A nanobody against a plant non-specific lipid-transfer protein

The starting design is a nanobody that rests its three binding loops (CDRs) on a helical face of a non-specific lipid-transfer protein from flowering plants. The structures and effects described here are computed predictions, plausible but untested by experiment.

Target sequence: MARSAALFAILFAFAWSAAPYAEGAITCGAVDSKIGPCVSYVMGKGPLPAGCCSGIRSLNSMAKSTPDRQQACNCLKSAAAKLPGLKVPLAAGLPGKCGVSLPYSISTSINCATVH

Starting binder sequence: EVQLLESGGGLVQPGGSLRLSCAASGRTFDINAMGWFRQAPGKGREFVATIIWFLGRTYYGDSVKGRFTISRDNSKNTAYLQMNSLRAEDTAVYYCAALDKDYGGDIGGGDYAYWGQGTQVTVSS

Numbering is sequential along each chain. In the binder's CDR1, N32 hydrogen-bonds to the backbone of target S33. In CDR2, I52, L55, R57 and Y59 surround target D32, with R57 forming a salt bridge, while F54 lies against target V39. In CDR3, the backbones of G104 and G105 hydrogen-bond to target K34 and S33 respectively, and I107 covers target G29 and S33. Each mutant is built on, and compared with, the best design so far, called the template.

Binder G105 meets target S33 through a backbone hydrogen bond. What does G105S do?

Prediction: It is expected to impair binding, and the mutant cannot be placed reliably on the target. The loop may need a backbone shape that glycine adopts most easily.

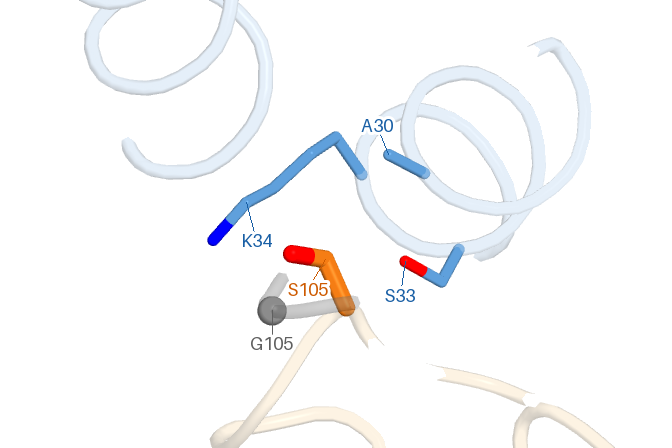
G105S near target A30, S33 and K34, with the old side chain gray, the new one orange and target residues blue. Here and below, any dashes link polar atoms that lie close in one sampled model; the text counts only contacts that most of the models share.

Binder N32 hydrogen-bonds to the backbone of target S33. How does N32D fare?

Prediction: Modelled binding is impaired, with no dependable bound arrangement. Aspartate's side chain cannot donate a hydrogen bond, and its charge may be unwelcome near target D32.

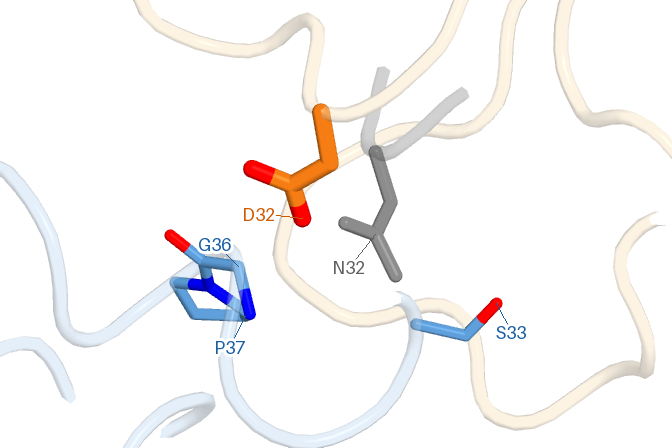
N32D with target S33, G36 and P37.

What if G105L puts a large, nonpolar side chain on the glycine whose backbone bonds to target S33?

Prediction: This substitution is predicted to impair binding and leaves the binder's position uncertain. Since serine and leucine both lose, the problem is probably having a side chain here at all.

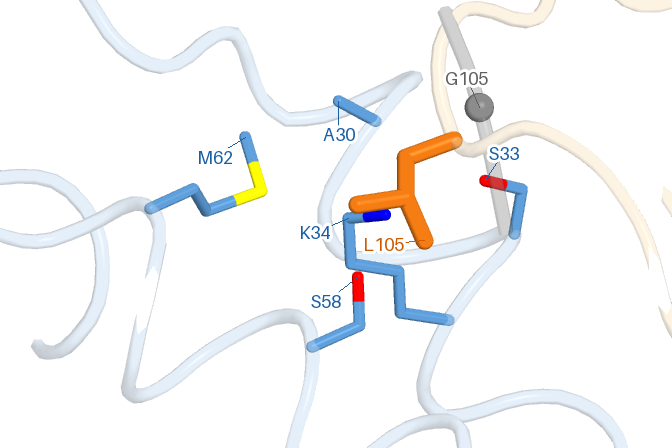
G105L laid onto the earlier design's pose, with target A30, S33, K34, S58 and M62.

Binder I52 rests against target D32. What follows from trimming one carbon with I52V?

Prediction: Computed binding is about unchanged, so the template keeps isoleucine. The mutant's placement is too uncertain to show whether valine makes the same contact.

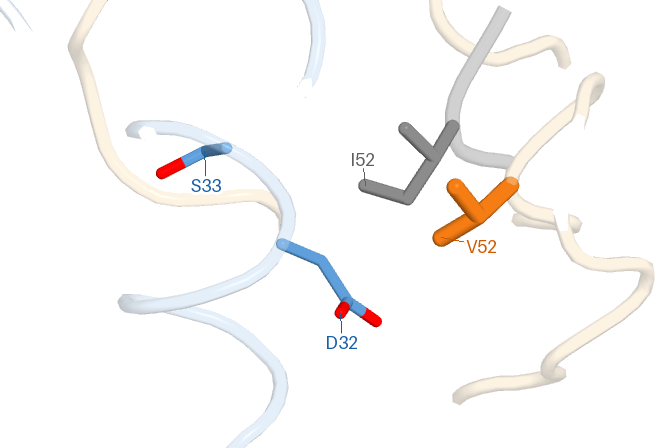
I52V beside target D32 and S33.

And I52S, which makes that neighbor of target D32 small and polar?

Prediction: Serine is predicted to impair binding, again without a trustworthy pose. Together with the tolerance for valine, this suggests that the position needs some branched, nonpolar bulk.

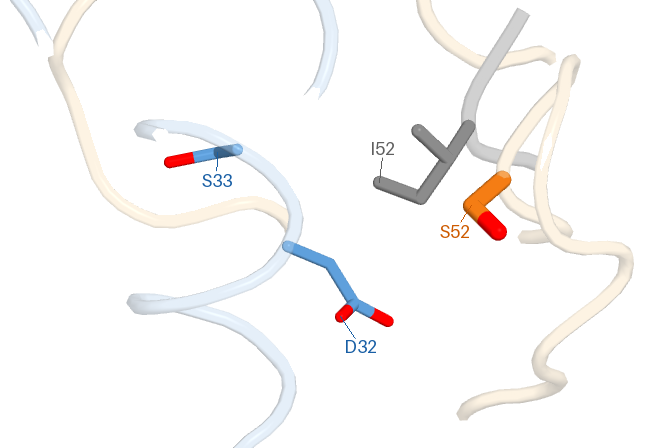
I52S beside target D32 and S33.

Binder F54 lays its aromatic ring against target V39. What is the effect of F54L?

Prediction: It is predicted to improve binding, and F54L enters the template. Leucine still contacts V39, so the contacts alone do not explain the gain. A smaller, flexible side chain may fit the helix surface better than a flat ring.

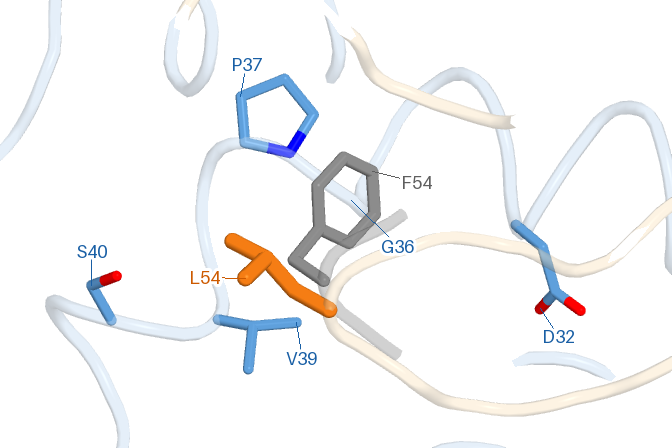
F54L with target D32, G36, P37, V39 and S40.

In CDR3, binder K101 only grazes target P37. What does K101P change?

Prediction: Expected binding stays much the same, and lysine is retained. Proline settles against P37, but that contact may be offset by a stiffer backbone or the loss of lysine's polar end.

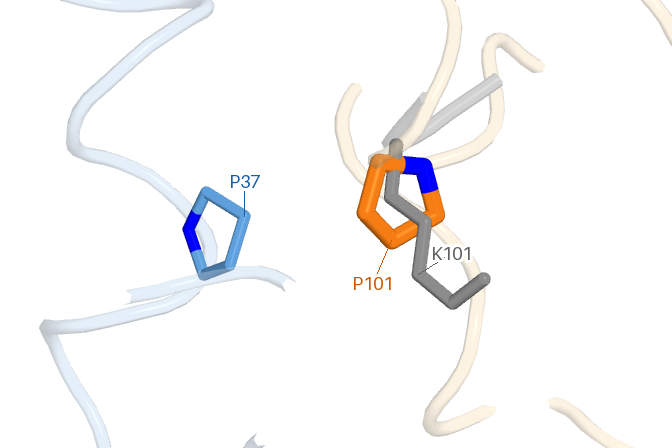
K101P next to target P37.

Binder Y59 lies across target C28, G29 and D32, hydrogen-bonding to D32 and the C28 backbone. How does Y59W compare?

Prediction: Tryptophan impairs modelled binding, and no clear docking emerges. It lacks tyrosine's hydroxyl and has a larger ring system, so it probably cannot reproduce those bonds in the same space.

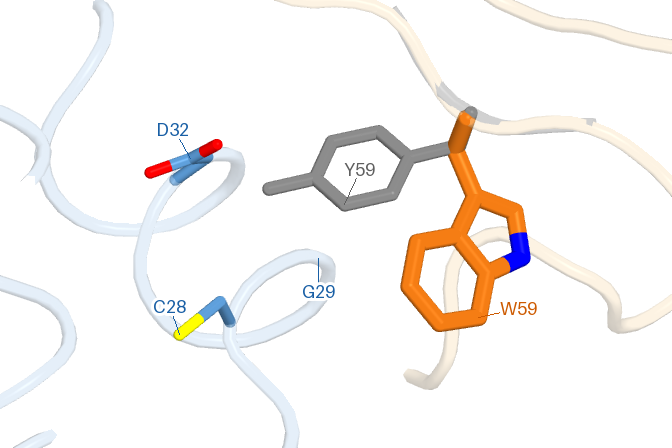
Y59W laid onto the earlier design's pose, with target C28, G29 and D32.

Binder Y103, in CDR3, has no consistent contact with the target. Does Y103K matter?

Prediction: The substitution is predicted to improve binding and joins F54L in the template. Lysine merely brushes target S33, while binder Y59 gains a hydrogen bond to the target G29 backbone and loses its packing against target D32. The benefit may be indirect, and the contacts do not settle its cause.

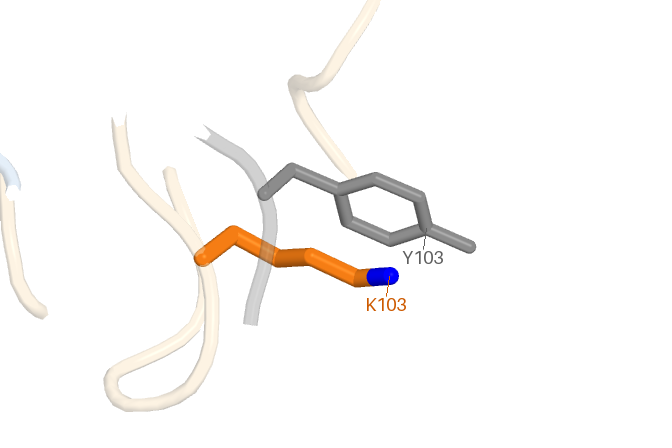
Y103K, with no target residue close enough to be drawn.

In this template, binder G104 lightly touches target S33 and K34. What happens when G104A adds a methyl group?

Prediction: Computed binding is impaired. Alanine contacts target K34, and binder R57 and Y59 gain packing against target K82 and D32 respectively. These gains do not explain the loss, which may reflect a cost in loop shape.

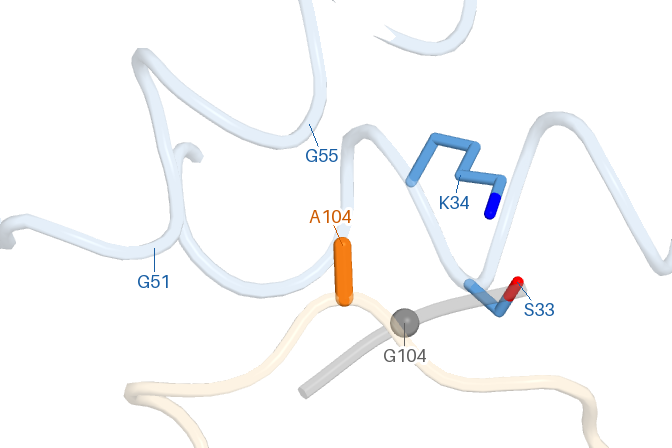
G104A with target S33, K34, G51 and G55, the old binder laid onto the new pose.

Binder L54 sits against target V39. What comes of shortening it with L54V?

Prediction: Valine is predicted to impair binding severely. It still reaches V39, but binder Y59 loses its bond to the target G29 backbone. Phenylalanine, leucine and valine all touch V39, so shape probably decides, with valine too short or branched too near the backbone.

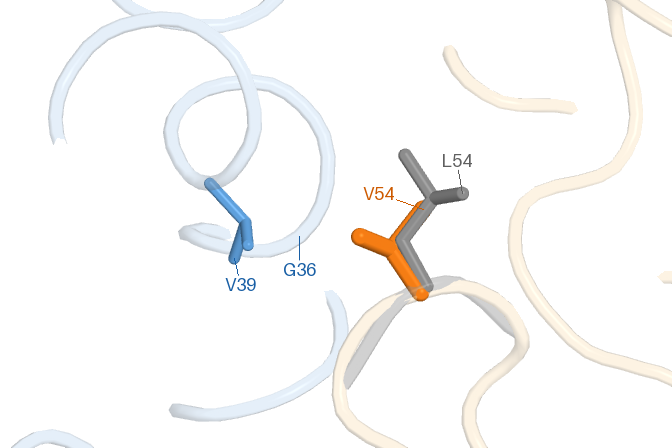
L54V with target G36 and V39, the old binder laid onto the new pose.

Binder L99, at the start of CDR3, makes glancing contact with target S33. What does L99S do?

Prediction: It is expected to impair binding. Serine has no lasting target contact. Binder Y59 trades its bond to the target G29 backbone for packing against target D32, and binder K101 settles against target P37. Leucine may help support the loop.

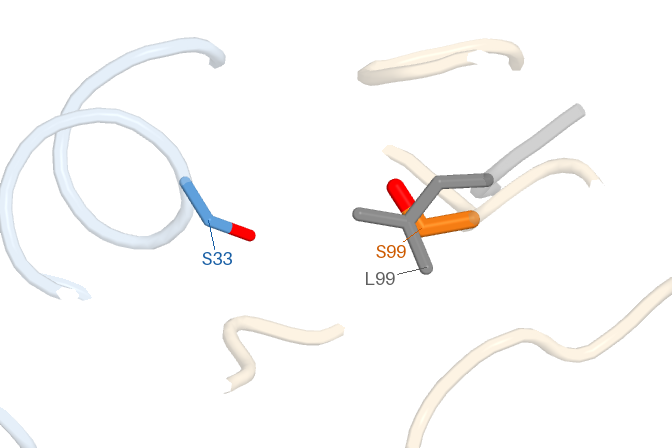
L99S near target S33.

Binder N32 still hydrogen-bonds to the backbone of target S33. What if N32Y places an aromatic ring there?

Prediction: Modelled binding improves greatly, and N32Y is carried forward with F54L/Y103K. Tyrosine keeps the bond and adds packing against target G36 and P37. Binder L54 now also reaches target S40 and M43, and binder Y59 regains its packing against target D32. In exchange, binder L55 leaves target D32, and binder R57 loses its packing on target S78 and its bond to that residue's backbone. Glycine and proline probably offer a shallow shelf for the ring, while the hydroxyl, unlike aspartate, can donate a hydrogen bond.

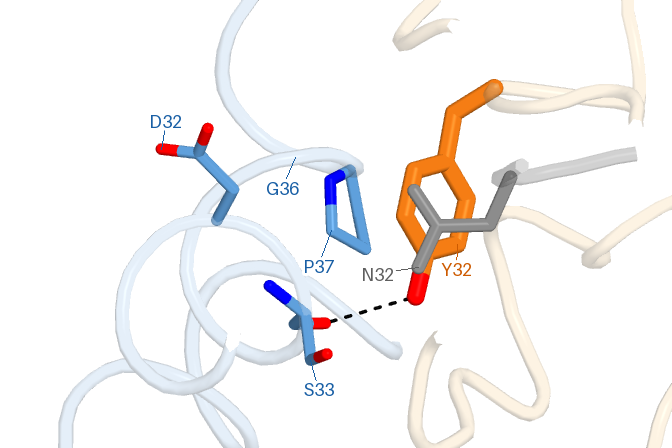
N32Y with target D32, S33, G36 and P37.

Binder G104 now makes no regular contact with the target. How does G104A fare on this template?

Prediction: There is little change in expected binding, and glycine stays. Alanine contacts target K34, as does a new backbone hydrogen bond from binder G105. However, binder D106 loses its salt bridge to K34, and binder D102 loses its hold on target A50. Gains and losses may cancel here, and the earlier result suggests that the balance depends on the template.

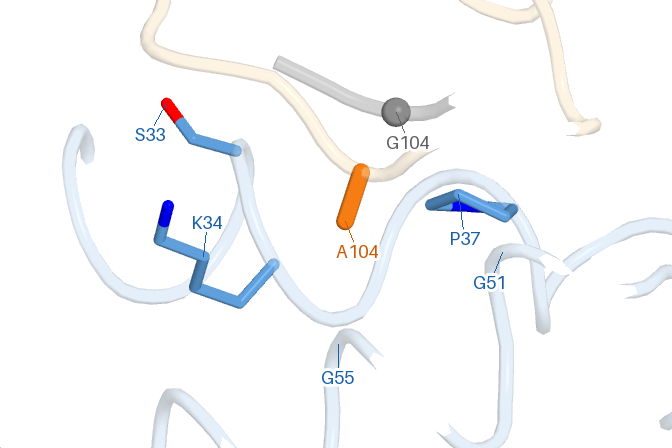
G104A with target S33, K34, P37, G51 and G55, the old binder laid onto the new pose.

Binder G108, also in CDR3, lacks a stable target contact. What does G108F bring?

Prediction: Phenylalanine is predicted to impair binding. Its ring meets target G29, but the salt bridge between binder D106 and target K34 disappears, perhaps because the added bulk shifts the loop.

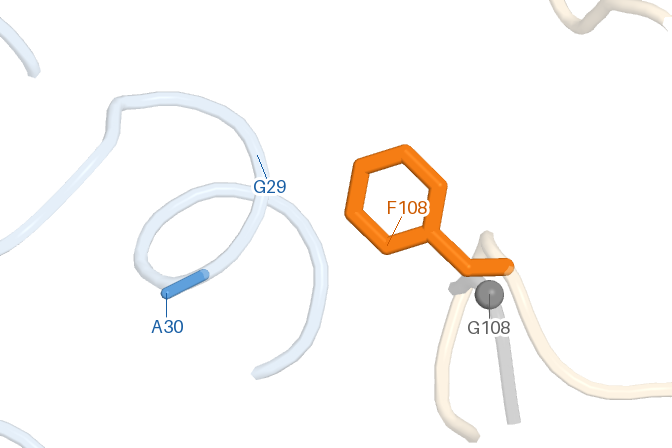
G108F near target G29 and A30.

The best design overall is N32Y/F54L/Y103K, predicted to bind far better than the start, with a confidently modelled interface.

Final binder sequence: EVQLLESGGGLVQPGGSLRLSCAASGRTFDIYAMGWFRQAPGKGREFVATIIWLLGRTYYGDSVKGRFTISRDNSKNTAYLQMNSLRAEDTAVYYCAALDKDKGGDIGGGDYAYWGQGTQVTVSS

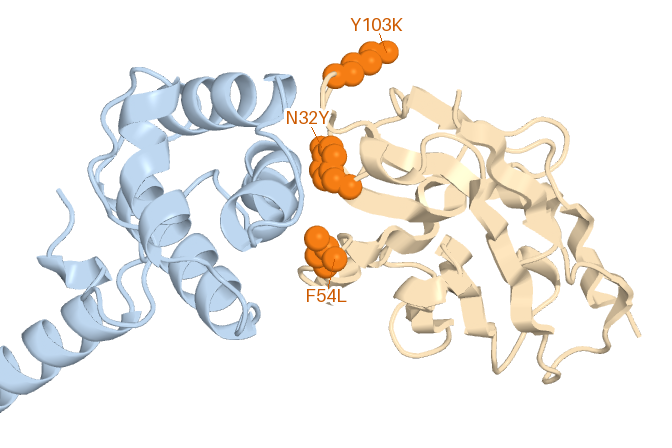
The whole final complex, with the target pale blue, the binder pale orange and the N32Y/F54L/Y103K side chains as orange spheres.

The predictions favor a binder that surrounds target D32 and covers the neighboring helix surface. Around D32, the binder uses positively charged R57 for a salt bridge, tyrosine at 59 for hydrogen bonds and packing, and isoleucine or valine at 52. Along the helix, it does best with tyrosine at 32, bonding to target S33 and covering G36 and P37, and leucine at 54, against target V39, S40 and M43.

Nonpolar binder L55 covers target A79 and L83, and binder I107 covers target G29, D32 and S33. Binder D102 bonds to the target backbone at A50 and G51, and acidic binder D106 pairs with target K34. These positions, like R57, were never varied, so their roles rest on modelled contacts alone. Binder K101 adds contacts with target P37, S40, P49 and G51, and lysine is preferred to tyrosine at 103 despite scant contact.

The predictions disfavor aspartate at binder position 32, serine at 52 or 99, valine at 54 and tryptophan at 59. They also favor keeping glycine at 104, 105 and 108, where none of the side chains tried improves computed binding, even when it makes a new contact.